Tuning a minibinder against a SleB domain protein

The target is a cell wall hydrolase SleB domain-containing protein.

Target sequence: MAPELAFTLGMLMANVPSLADNPQVTCLTENIYYEARAEPLRGLFAVAEVTNNRVDSKVFKPTTHCGVIYQKYQFSWTAHKYPIREPKMWIRSKAVAMVSYHFGNITETVPDALFFHSGKPLAYHSRLDFIEKIGGHRFYSLKGK

Starting binder sequence: MAHPRFQGRIEAYRERAAREGVDPEHAARVADKLSAVSGIFAAVGFSNESFEEWIEGLEMSRR

Computed backbone of the complex, before any changes:
């Protein structure tokens, strides 16, 4: 994207927020909020990157952010959405989602990451390549990446 | 062009990237993206500290 067009688009979205709001950005904002709202900012971008990478990957069947986020068994919060009780964290999550959706993985925080978890790893994590721990999350790519 | 609130911090990124030997074309593309999104960050109320935290994260991602 040409720099002048990117700046114009960013300012337009800042002045008319509804232009930046679409179902995919909303799903991405929700996922960042529920999975990473208390994490460092790098961690929010990393979660957004996993979602972008899943959409771009041929490993996952859905081709949209809502599709990969609401895919059965991917994120437990989708079954029980808690009220948004932390408006500052929601705003932070929305900014990250808007940037990551419209401008891509500009931070390149976790290249090729397709999985992350908090707490204890599941058995299948031992079959993945570990990338990095950011805050309370560990991020992984497929073997050979 | 960058939003005035964050212009100095974006220039500081350029200087640090040059000092740390980041590929100049990559650093330029990142700085252009920072400039492009700076209006969004200002509009949603990012603090200067959060914006700097984000720039520092960019530097860590190159390791």

All structures and effects on binding described here are computed predictions, not laboratory measurements.

The binder's Glu53, in helix 3, forms a salt bridge with target Arg92, rests on target Leu41 and hydrogen-bonds to its backbone. What impact does E53W have on binding strength?

Result: Predicted binding strength decreases, and the variant has no reliable placement on the target. Tryptophan cannot pair with the arginine's charge, which probably explains the loss.

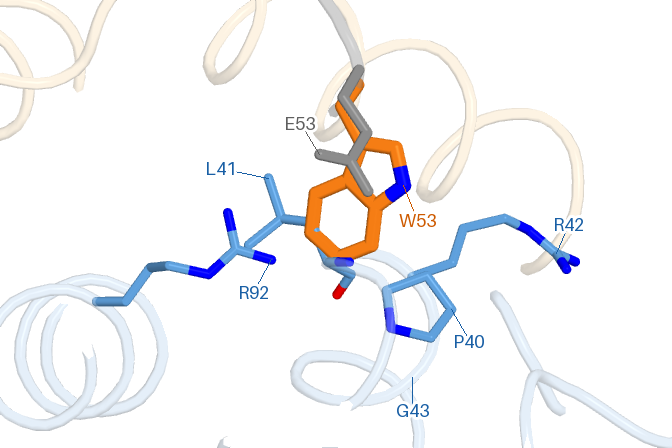
E53W laid onto the earlier pose near target Leu41 and Arg92, with the old side chain gray, the new one orange and target residues blue. Only one of the repeated predictions is pictured each time, with dashes for its possible hydrogen bonds; some don't hold up in repeat predictions, and the text doesn't count them.

The binder's His26, in helix 2, has no steady contact with the target. Is H26R bad news for binding?

Result: Yes, the prediction is bad news, and the binding arrangement becomes uncertain. The contacts do not explain why.

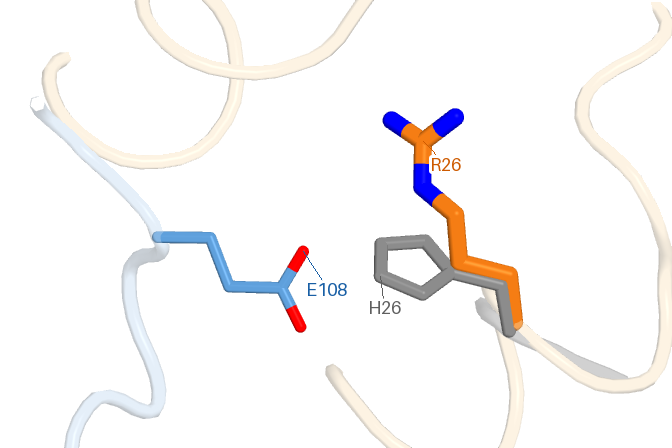
H26R laid onto the earlier pose, with target Glu108.

Ser61, in the binder's tail, hydrogen-bonds to the backbone of target Thr107. How does predicted affinity change with S61R?

Result: Predicted affinity falls, and no dependable pose emerges. A long arginine may be unable to reproduce serine's short reach to the backbone.

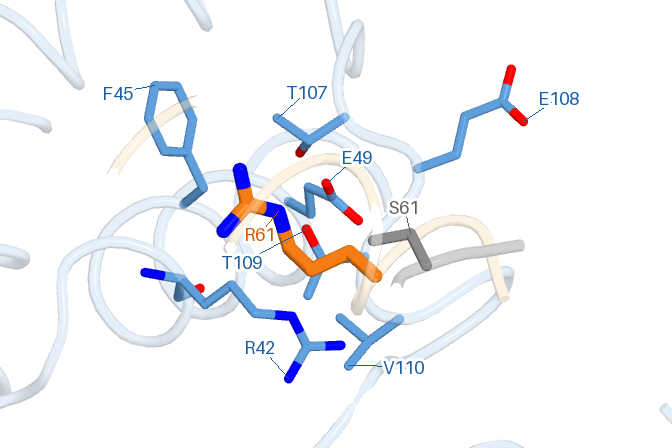
S61R laid onto the earlier pose near target Arg42, Thr107 and Glu108.

Lys33, in the binder's helix 2, lies against target Ile106. What does K33R do to binding strength?

Result: Modelled binding strength decreases, leaving the binder's position in doubt. The charge is unchanged, so arginine's broader tip may fit less well.

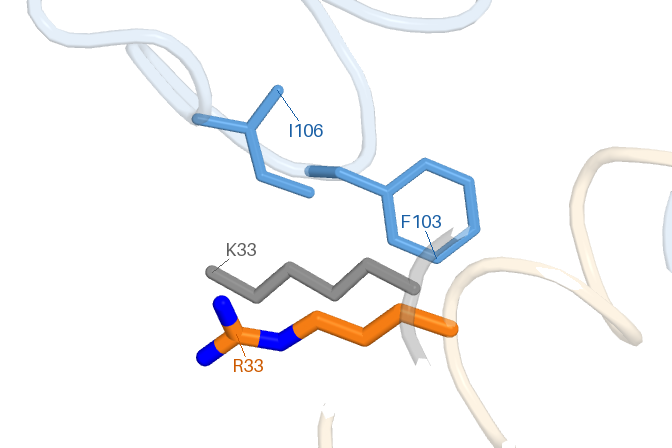
K33R beside target Phe103 and Ile106.

The binder's Ala36, in helix 2, only grazes target Ala6, Phe7 and Phe103. Does A36F hurt binding?

Result: Yes, it is predicted to hurt, and the variant cannot be placed with confidence. A phenyl ring may need more room than this spot offers.

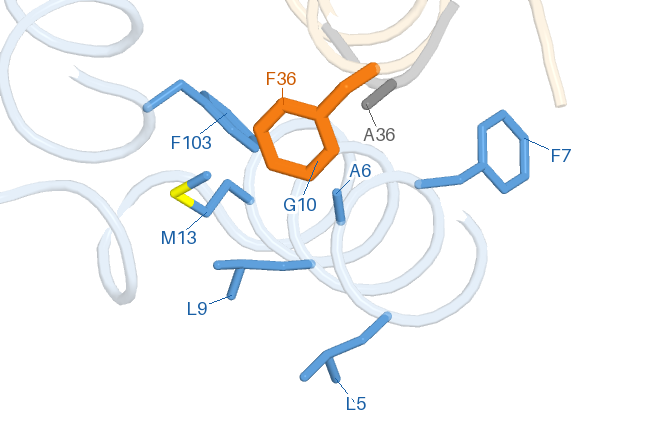
A36F laid onto the earlier pose near target Ala6, Phe7 and Phe103.

Ala2, in the binder's opening loop, brushes target Phe7. What happens to predicted affinity with A2Y?

Result: Predicted affinity falls, with no trustworthy pose to show why. The starting design remains the running best.

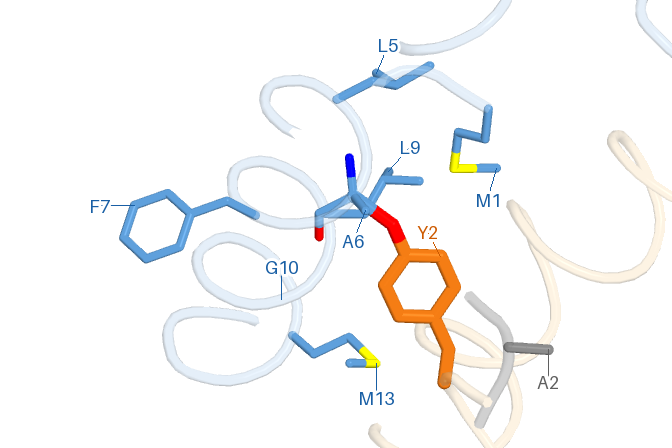
A2Y near target Leu5, Ala6 and Phe7.

Trp54, in the binder's helix 3, sits against target Leu41, Phe45, Ile106 and Thr107. How does W54L affect binding strength?

Result: Predicted binding strength increases, and this variant becomes the running best. Leu54 keeps only the contact with target Phe45, and binder Ile40 loses target Gly10. A smaller hydrophobic side chain may let the helix settle more comfortably, even though it touches less.

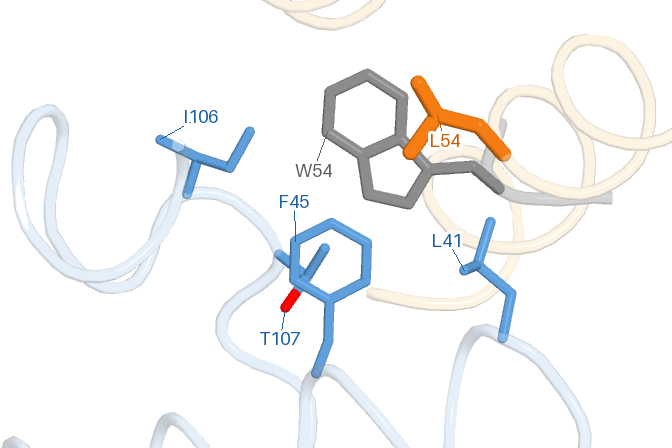
W54L among target Leu41, Phe45, Ile106 and Thr107.

The binder's Gly57, in helix 3, scarcely reaches target Arg42. Is G57V bad news for binding?

Result: No, predicted binding improves greatly, and G57V joins W54L in the running best. Val57 nestles against target Leu41, Arg42 and Thr107, while binder Val44 trades target Ile91 for Lys94. Valine probably fills a space that glycine, having no side chain, leaves empty.

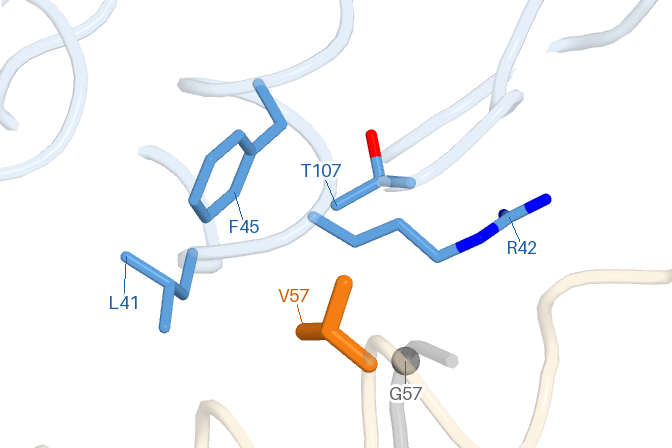
G57V among target Leu41, Arg42, Phe45 and Thr107.

Val37, in the binder's helix 2, rests on target Val99 and Phe103. How does predicted affinity respond to V37L?

Result: Predicted affinity holds about steady, so Val37 stays. Leucine also reaches target Ile106, and binder Ser50 gains a hydrogen bond to target Arg92. However, binder Lys33 and Leu58 lose target Ile106, and binder Val44 loses target Lys94, so gains and losses may cancel.

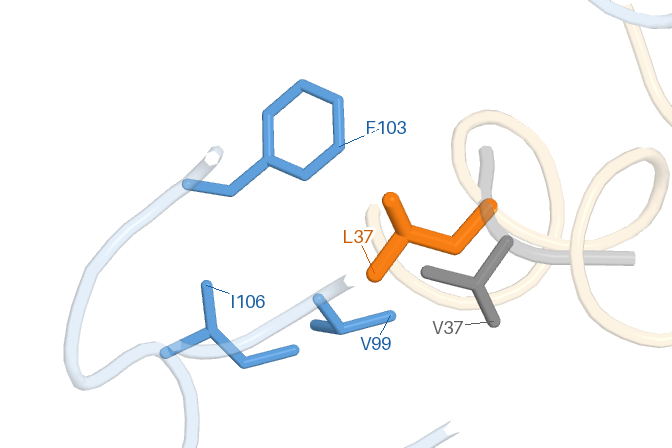
V37L beside target Val99, Phe103 and Ile106.

The binder's Ile40, in helix 2, contacts target Met98, Val99 and Phe103. What is the impact of I40Y on binding strength?

Result: Computed binding strength decreases. Tyrosine keeps target Met98 and Phe103 but exchanges Val99 for His102, while binder Val44 regains target Ile91. This hydrophobic patch seems to suit a compact aliphatic side chain better than a long ring with a polar tip.

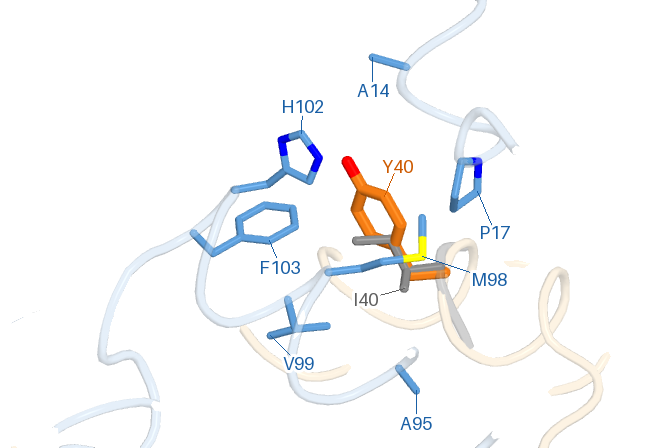
I40Y near target Met98, Val99, His102 and Phe103.

In the running best, Ala36 of helix 2 just skims target Phe103. Does A36V harm binding?

Result: No, the prediction is neither good nor bad, and alanine stays. Valine makes firmer contact with target Phe103 to no clear benefit. The position may tolerate modest bulk but not phenylalanine, although that was tried on the starting design.

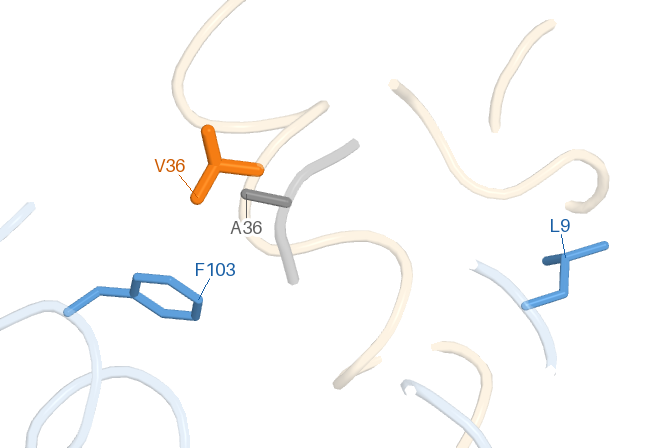
A36V beside target Leu9 and Phe103.

Val44, in the binder's helix 2, leans on target Lys94 and Ala95. What change in predicted affinity follows V44A?

Result: Predicted affinity is about the same, and valine is retained. Alanine only brushes target Ile91 and Ala95, but binder Ile40 now reaches that Ala95, which may compensate.

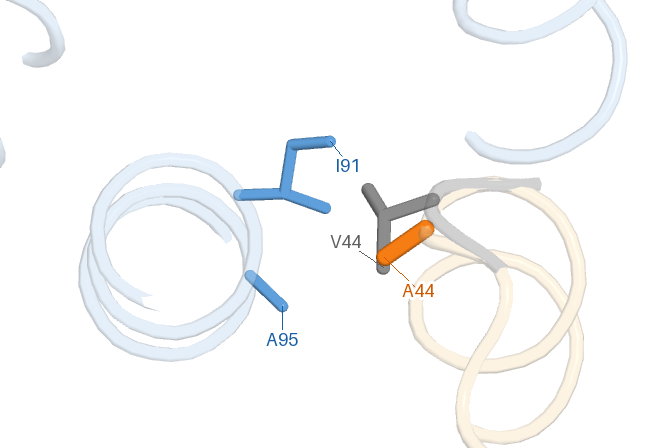
V44A near target Ile91 and Ala95, with the old binder laid onto the new pose.

The binder's Phe41, in helix 2, presses on target Ala95 and Val99. What does F41I do to binding strength?

Result: Predicted binding strength increases, and F41I is carried into the running best. Isoleucine touches the same pair only lightly, binder Ile40 loses target Val99, and binder Arg62 approaches the like-charged target Arg42. These contacts do not explain the gain, though removing the ring may relieve crowding.

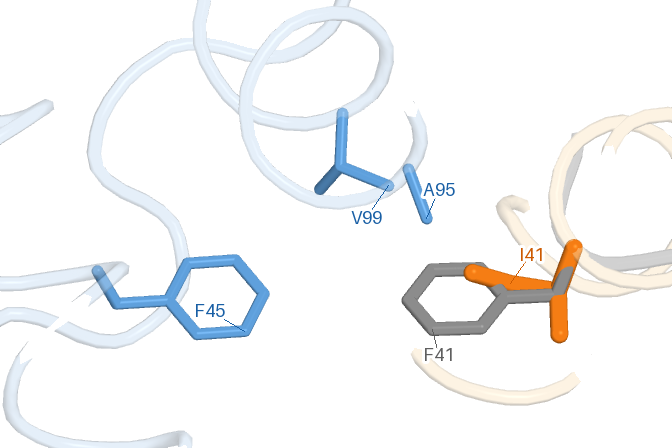
F41I near target Phe45, Ala95 and Val99.

Val57, in the binder's helix 3, meets target Leu41, Arg42 and Thr107. Is V57T bad news for binding?

Result: No, it is predicted to be roughly neutral, and valine stays. Threonine keeps target Arg42 and Thr107 but loses Leu41. Its similar branched shape suggests that filling the space matters more than being wholly nonpolar.

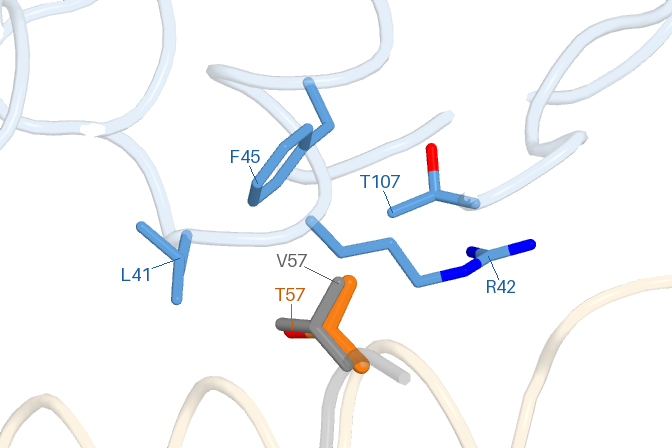
V57T among target Leu41, Arg42, Phe45 and Thr107.

Ser50, in helix 3 of the running best, makes only glancing contact with target Leu41 and Arg92. How does predicted affinity change with S50K?

Result: Predicted affinity falls. Lysine lies against target Arg92, and binder Val44 loses target Lys94. Repulsion between the new lysine and the arginine is the likely cause.

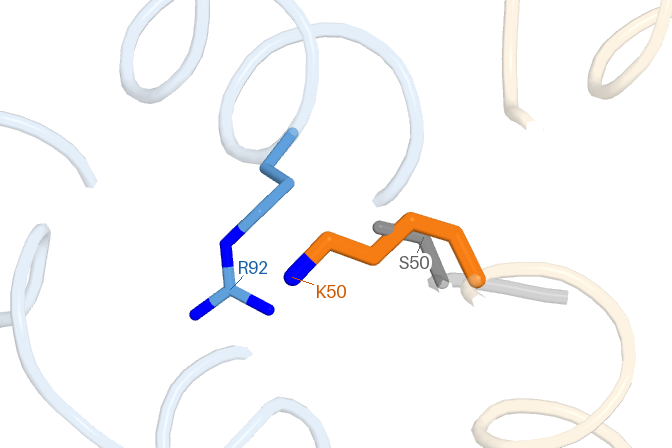
S50K beside target Arg92.

The binder's Leu58, in helix 3, lies on target Ile106 and Thr107. How does L58Q affect binding strength?

Result: Modelled binding strength decreases. Glutamine keeps target Thr107 but replaces the packing against Ile106 with a hydrogen bond to its backbone. That bond apparently does not repay the lost hydrophobic contact.

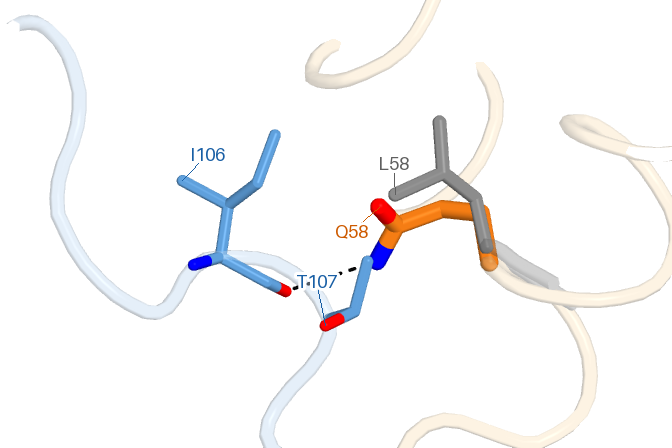
L58Q beside target Ile106 and Thr107.

Arg29, in the binder's helix 2, makes no lasting contact with the target. Does R29K hurt binding?

Result: No, it is predicted neither to hurt nor to help, and arginine stays. Lysine also lacks a steady contact and carries the same charge, so the target probably sees little difference.

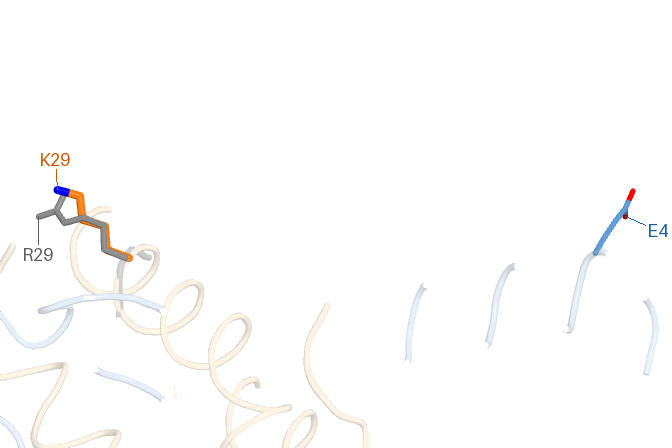
R29K with target Glu4.

The binder's Ile41, in helix 2, lightly touches target Ala95 and Val99. What happens to predicted affinity with I41V?

Result: Predicted affinity holds about steady, and isoleucine is kept. Valine grazes the same pair, while binder Phe46 loses target Arg92 and binder Ser61 loses its hydrogen bond to target Thr107. Either branched side chain may be small enough to avoid crowding here.

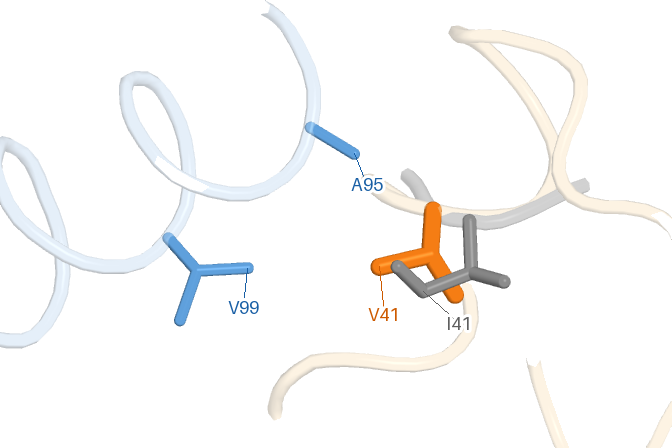
I41V beside target Ala95 and Val99.

The best design overall combines W54L, G57V and F41I. It is predicted to bind far better than the start, with a confidently modelled interface.

Final binder sequence: MAHPRFQGRIEAYRERAAREGVDPEHAARVADKLSAVSGIIAAVGFSNESFEELIEVLEMSRR

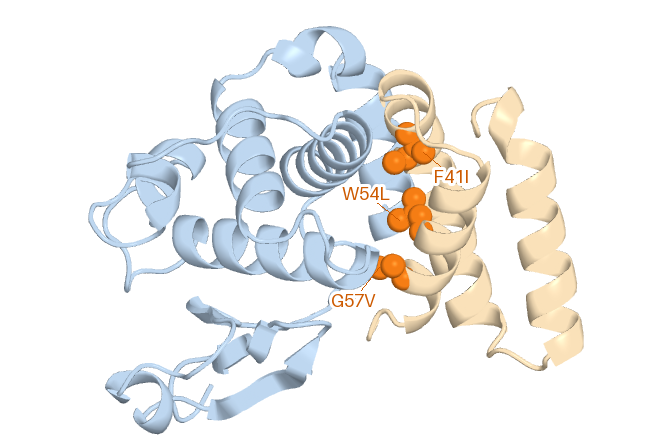
The final complex, with the target pale blue, the binder pale orange and the side chains changed by F41I, W54L and G57V as orange spheres.

The predictions favor a binder that lays two helices of mostly medium-sized hydrophobic side chains across this target. In binder helix 2, Val37, Ile40 and Val44 cover the target helix from Ile91 to Phe103, with some tolerance for size at 37 and 44, and isoleucine or valine suits position 41. Binder Phe46, in the connecting loop, spans target Leu41, Arg92 and Ala95. Helix 3 does best with leucine at 54 against target Leu41 and Phe45, a small branched residue at 57 against target Arg42 and Thr107, and leucine at 58 against target Ile106.

Around this core, the predictions favor keeping binder Glu53 paired with target Arg92, and binder Lys33 and Ser61 beside the backbone of target Ile106 and Thr107. They disfavor aromatic rings at binder positions 2, 36, 40, 41, 53 and 54, glycine at 57, glutamine at 58, arginine at 26, 33 or 61, and a positive charge at 50 next to target Arg92.